Designing a minibinder against NADH:FAD oxidoreductase

The binder covers a mixed surface of helices, strands and loops on NADH:FAD oxidoreductase from Burkholderia cepacia. This surface offers exposed backbone for hydrogen bonding, nonpolar and aromatic side chains for packing, and several arginines.

The target sequence is: MHAGEAVQQLKKAFETVASFDFRDALSKASTPVTVVATNGPFGLAGLTCSAVCSVCDRPPTVLLCINRKSYAAGIIKSNGVLSVNWLAAGQAVISQTFAGVGSVPMEERFADKGWQTIATGAPYRMDAAVSFDCTIANIVDVGSHSVIFAEVVARNHAEECTPLIYHRRQYATTRSLAE

The starting binder, 94 residues long, is: MKDLLKEIFKDLKELQKFLKKLAKLSDDEMEKEIDKLFKKYGGKFNYGDIEFPGAQSPVDTFLFNLFMTAGEVISHDQKERIRKKFYEVYEKNQ

All structures here are models, and every stated effect on binding comes from calculation, with no experiment behind it. Each variant is made from the best design so far and compared with it.

What does E51->D do in the binder's interface loop? Predicted binding is about the same, so the starting design stays. The shorter acid keeps the hydrogen bonds to target H145 and the N67 backbone, and its main chain still pairs with target T48 and S50. It gives up packing against target C49, I66 and N67, which suggests that the hydrogen bonds matter more than side-chain length.

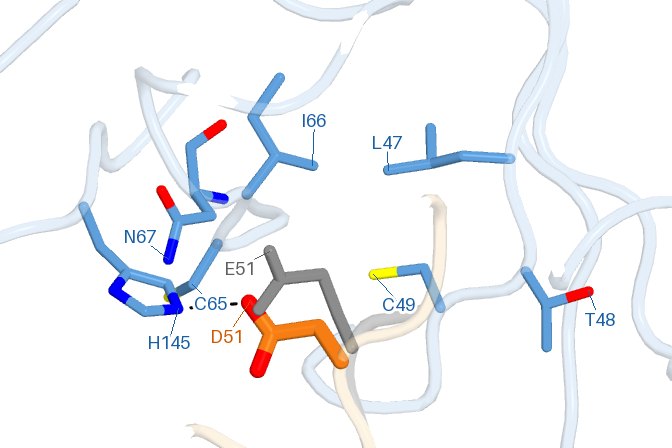
E51->D is shown with the old side chain in gray, the new one in orange, and target L47, T48, C49, C65, I66, N67 and H145 in blue. Throughout, dashed lines are the polar contacts of just the one model drawn; a bond that most other predictions lack is treated as absent in the text.

How does K17->E, in the binder's second helix, fare? The variant is expected to bind about as well and is set aside. Neither side chain makes lasting contact with the target, which probably explains why reversing the charge matters so little.

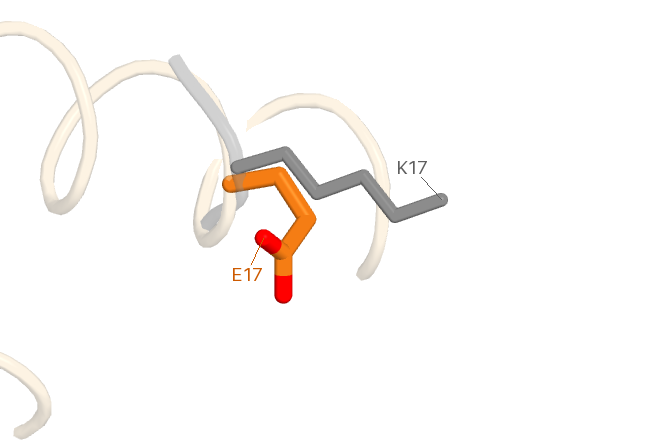
K17->E is shown, with no target residue near enough to draw.

What comes of G54->S in the interface loop? This is expected to be a stronger binder, and it becomes the best design so far. Glycine only grazes target R23 and L26, whereas serine rests against target S27. Nearby, binder E51 gains contact with target L47, and binder P53 with target S50. A small side chain may fill a gap and steady the loop.

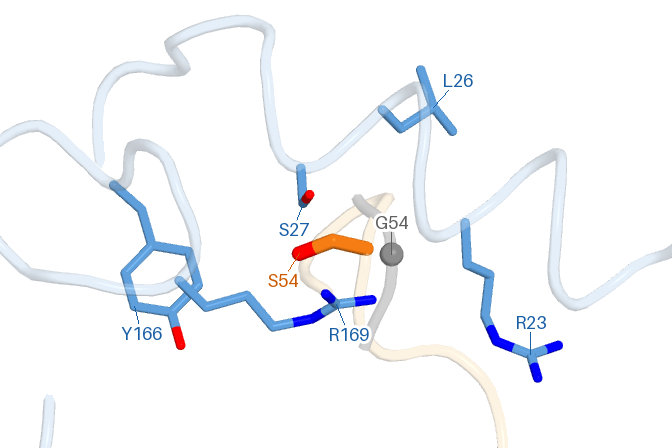
G54->S is shown with target R23, L26, S27, Y166 and R169.

What about Y47->E/Y87->W, in the loop and fifth helix? A weaker binder is expected, and the pair is dropped. Binder Y47 lies against target N67 and K69, but glutamate finds no steady partner. Tryptophan at 87 keeps the contact with target F20 and adds D24 and R169. Binder D49 also loses its backbone pairing with target T48, so a disturbed loop is a plausible cause, though neither mutation is tested alone.

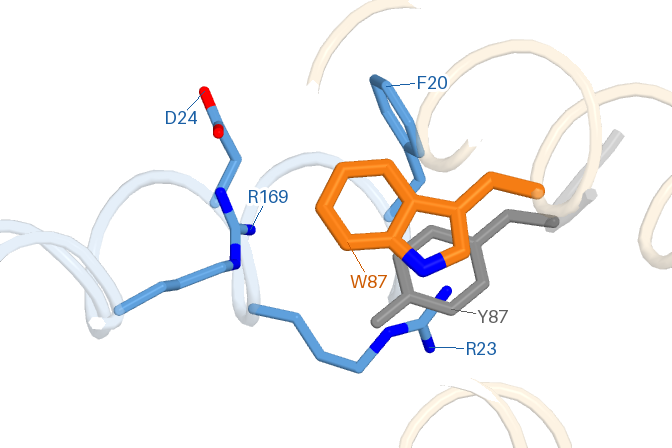
Y87->W is shown with target F20, R23, D24 and R169.

How does the binder respond to D3->A/E80->W? It is expected to be a far weaker binder, so neither mutation is kept. Near the binder's N terminus, alanine cannot make the hydrogen bond that D3 forms with target S103. In the fifth helix, tryptophan trades a salt bridge to target R169 for glancing contact with R168 and R169. Either lost polar interaction could contribute.

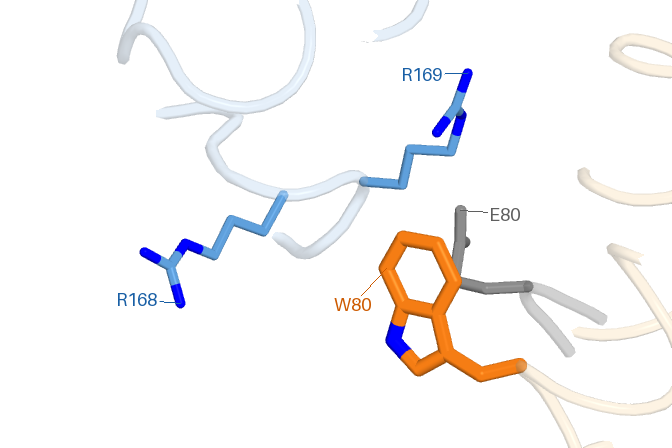
E80->W is shown beside target R168 and R169.

What follows from P53->S/D60->W? The prediction is a much weaker binder, and the variant is discarded. Serine still meets target L26 and S50, but lacks the proline ring that restricts the loop's shape. In the binder's fourth helix, D60 loses its salt bridge to target R23, and tryptophan merely brushes target Y166 and R169. Added flexibility, the missing charge pair or both may be responsible.

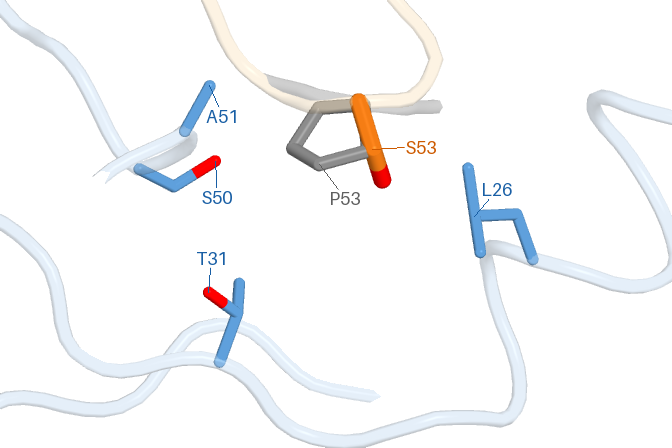
P53->S is shown with target L26, T31, S50 and A51.

What does E51->D do now that the binder carries S54? Expected binding is again essentially unchanged, and glutamate stays. Aspartate preserves the hydrogen bonds to target T48, S50, N67 and H145 and still touches I66. The packing it loses against target L47, C49 and N67 seems dispensable.

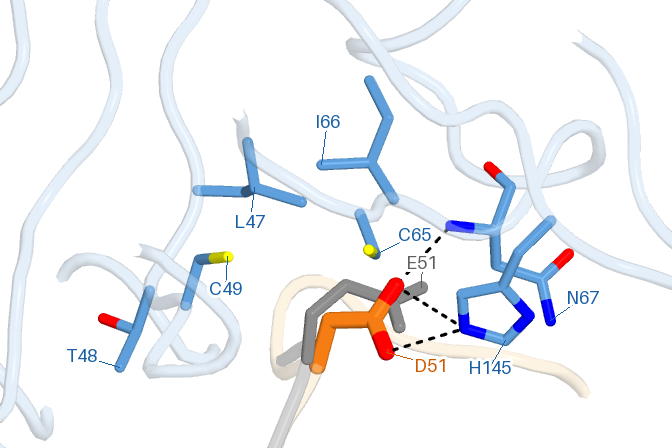
E51->D is shown among target L47, T48, C49, C65, I66, N67 and H145.

How does Y47->N/D60->E compare? It is expected to be a weaker binder and is not carried forward. Asparagine hardly reaches target N67, where the tyrosine ring lay against both N67 and K69. The longer acid at binder position 60 switches its salt bridge from target R23 to R169. Keeping a charge therefore need not keep its partner, although the two mutations' effects cannot be separated.

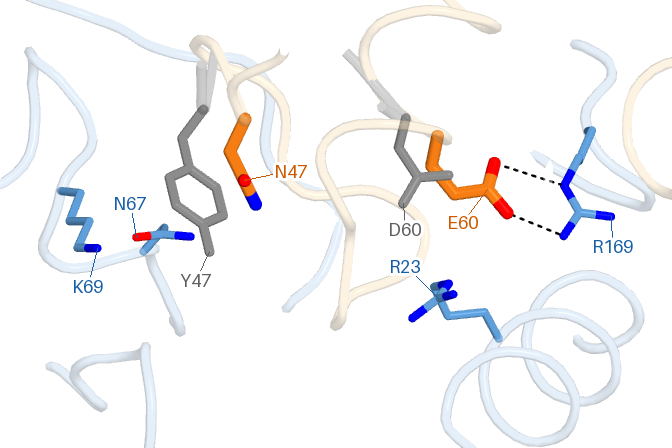
Y47->N/D60->E is shown with target R23, N67, K69 and R169.

What happens with E51->D/S54->D, both in the loop? Binding is predicted to weaken, so both are left behind. Binder D51 holds the same hydrogen bonds as E51. Binder D54 keeps serine's contact with target S27 and adds R23, L26 and a salt bridge to R169. Since E51->D alone makes little difference, suspicion falls on S54->D or the combination. The added contacts do not explain the decline, though partly burying another acid may be costly.

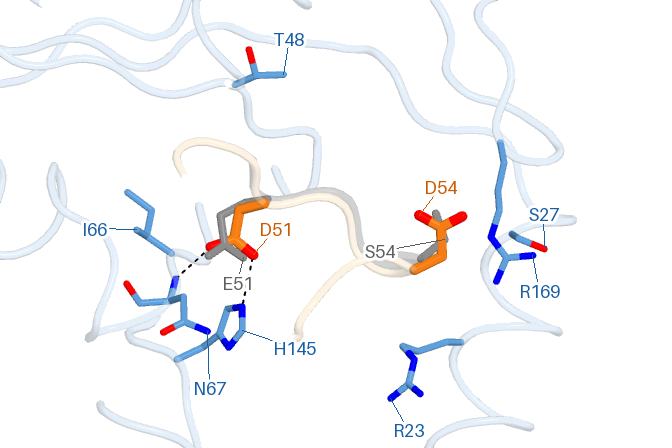
E51->D/S54->D is shown with target R23, S27, T48, I66, N67, H145 and R169.

Where does I74->V lead? It leaves predicted binding about level and is not adopted. Valine is one carbon smaller, and neither residue at this binder loop position is in steady contact with the target.

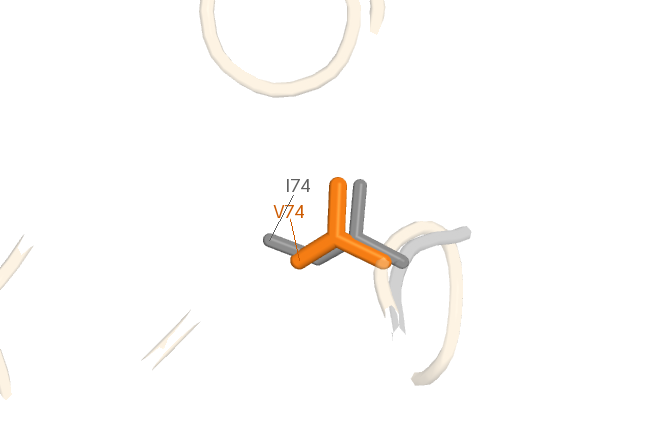
I74->V is shown, with no target residue close enough to include.

What is the effect of R83->Y in the fifth helix? The variant is expected to be neither a stronger nor a weaker binder, so arginine remains. Tyrosine still lies against target R169 and removes a close approach between two positive charges. That relief apparently brings little net benefit.

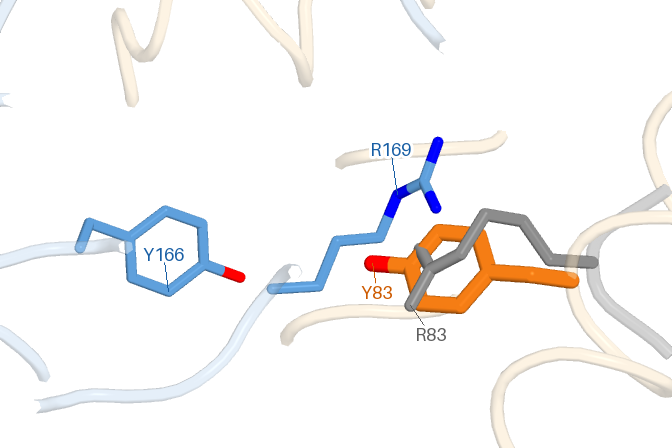
R83->Y is shown beside target Y166 and R169.

How does F64->W/E80->W turn out? A far weaker binder is expected, and the pair is rejected. In the fourth helix, binder F64 nestles against target A99, V101 and Y166; tryptophan keeps the first two contacts and hydrogen bonds to Y166. Binder W80 touches target F20 but forfeits the salt bridge to R169, and binder H76 loses its hold on target Q170. The bulky rings may shift the fit. Both variants with E80->W fare badly, but neither isolates it.

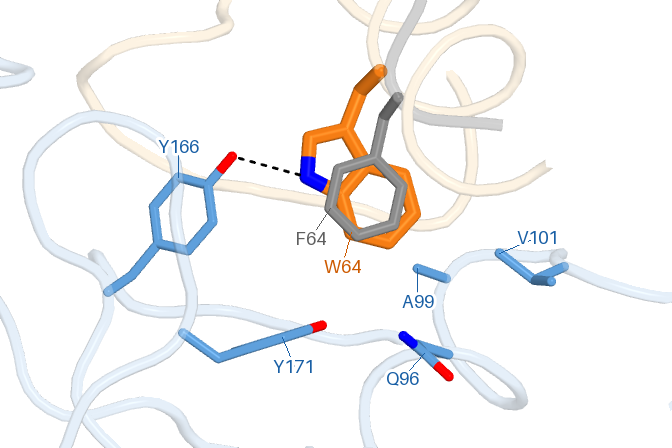
F64->W is shown with target Q96, A99, V101, Y166 and Y171.

What does A55->I/H76->Y bring? The result is expected to be a stronger binder and becomes the best design so far. In the loop, alanine only skims target R23, while isoleucine reaches target Y166, a suitable partner for a nonpolar side chain. In the fifth helix, tyrosine keeps histidine's hydrogen bond to the target R168 backbone and lies against both R168 and Q170, though the hydrogen bond to Q170 goes. Better packing at either site could account for the gain.

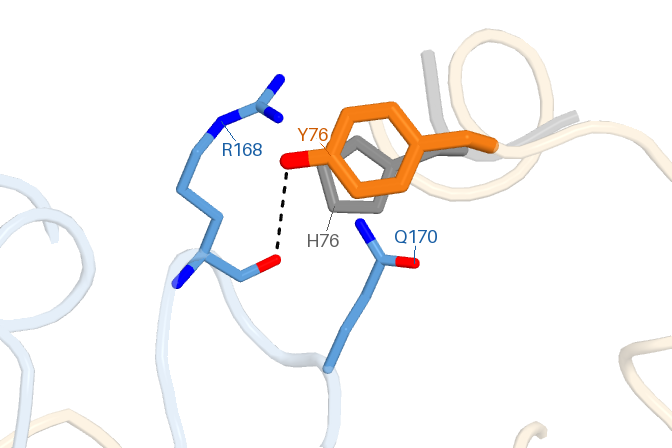
H76->Y is shown beside target R168 and Q170.

What if the loop takes E51->D/S57->T? This is expected to be a slightly stronger binder, and both mutations are carried forward. Aspartate again keeps the hydrogen bonds with less packing, while threonine, like serine, only grazes target R23. The contacts offer no clear explanation. Branched threonine might stiffen the loop, but it is not tested alone.

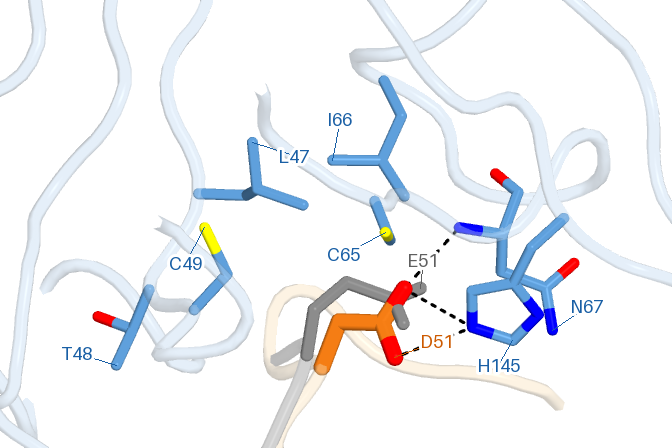
E51->D is shown with target L47, T48, C49, C65, I66, N67 and H145.

What results from S54->Y/F64->W? Predicted binding falls sharply, and the variant is dropped. Binder S54 touches target S27 and makes a backbone hydrogen bond to R169; tyrosine loses that bond and spreads over target R23, L26, S27, Y166 and R169. Binder W64 adds contact with target Q96 and a hydrogen bond to Y166. Meanwhile, binder P53 and I55 lose their packing against target L26 and Y166, respectively, so the larger rings may be displacing useful neighbors.

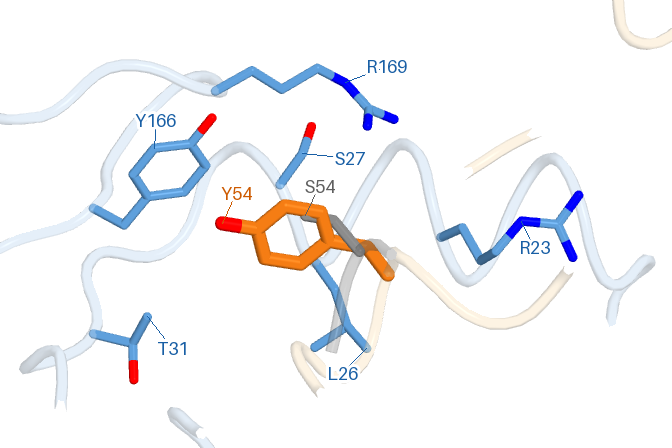
S54->Y is shown among target R23, L26, S27, T31, Y166 and R169.

How does I74->V/Y87->H fare? An about equally strong binder is expected, so the best design so far stands. Binder position 74 still has no steady target contact. Histidine at 87 retains tyrosine's packing against target F20 and adds a hydrogen bond to R23, suggesting that a smaller ring can serve here.

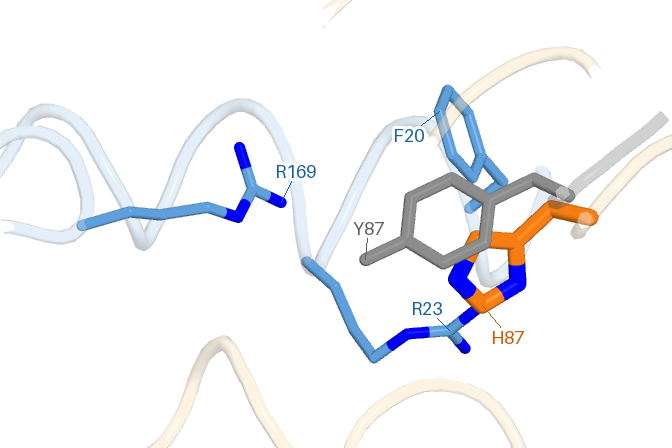
Y87->H is shown with target F20, R23 and R169.

What about N65->S/R83->Y, in the fourth and fifth helices? This variant is expected to be a weaker binder and is not kept. Binder position 65 makes only marginal contact around target V101 either way. In this design, however, binder R83 has a salt bridge to target D24, which tyrosine cannot replace although it still touches R169. That bridge was absent when R83->Y made no difference, so its loss may matter here, though N65->S could also contribute.

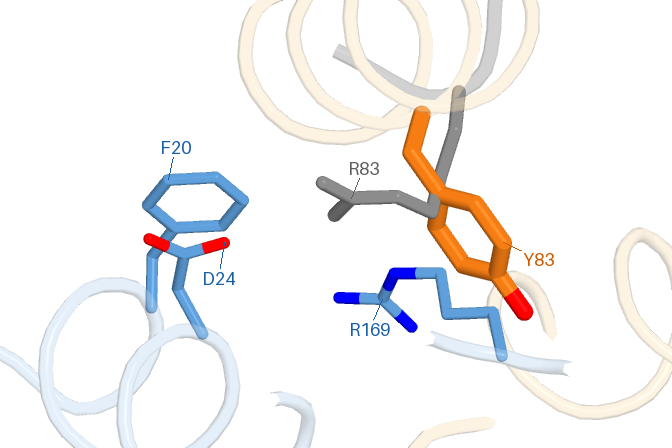
R83->Y is shown with target F20, D24 and R169.

What happens with D49->W/D60->E? The expectation is a far weaker binder, and neither mutation is adopted. In the loop, binder D49 pairs with the target T48 backbone, touches A99 and forms a salt bridge with R109. Tryptophan loses all of these and only brushes target S70, while binder D51 loses its backbone pairing with target T48 and S50. Binder E60 keeps the salt bridge to target R23, so disruption at 49 seems the likelier cause, though it is not isolated.

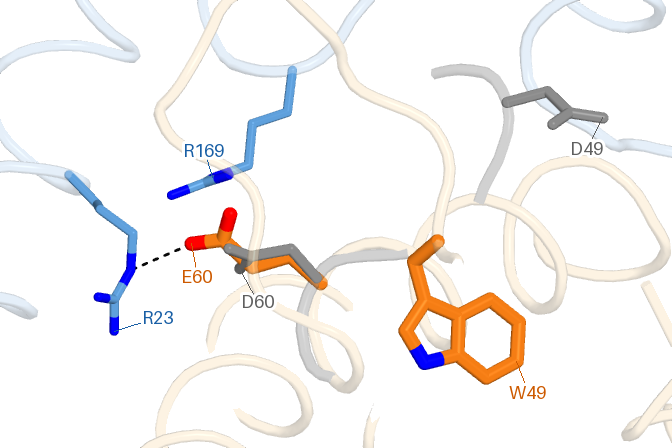
D49->W/D60->E is shown with target R23 and R169, the old binder laid onto the new pose.

The best design overall carries E51->D/G54->S/A55->I/S57->T/H76->Y. It is expected to be a far stronger binder than the starting design, with moderate confidence in its modelled interface.

Its sequence is: MKDLLKEIFKDLKELQKFLKKLAKLSDDEMEKEIDKLFKKYGGKFNYGDIDFPSIQTPVDTFLFNLFMTAGEVISYDQKERIRKKFYEVYEKNQ

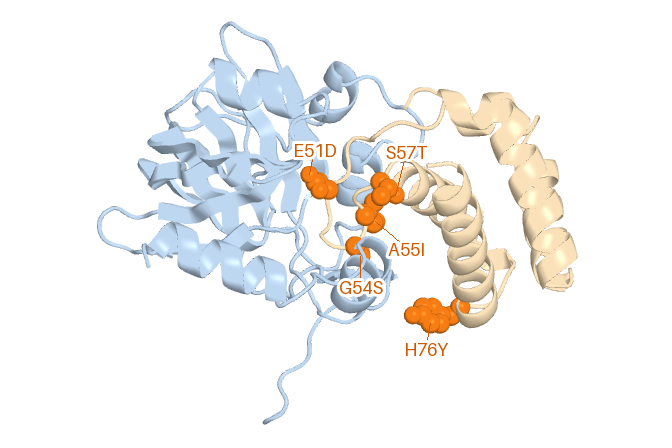
The whole final complex is shown with the target in pale blue, the binder in pale orange, and side chains that differ from the start as orange spheres.

The predictions favor a binder loop that pairs its backbone with target T48 and S50. In that loop, binder D49 faces target R109, either acid at 51 hydrogen bonds to target N67 and H145, and binder F52, never varied, lies against target V33 and Y166. A small serine at binder position 54 is the one gain traced to a single mutation. Binder I55 and Y76 are favored together, packing against target Y166 and against target R168 and Q170, respectively, and binder D51 with T57 adds a little more.

The predictions also favor keeping binder Y47, P53 and F64, a tyrosine or histidine ring at 87, and the charged D3, D60, E80 and R83, although most of that evidence comes from paired mutations. They argue against aspartate or tyrosine at binder position 54 and against tryptophan at 49, 60, 64 or 80, again judging from pairs. On this surface, extra contacts from a bulky side chain appear to be a poor trade for the backbone pairing, salt bridges and neighboring packing already in place.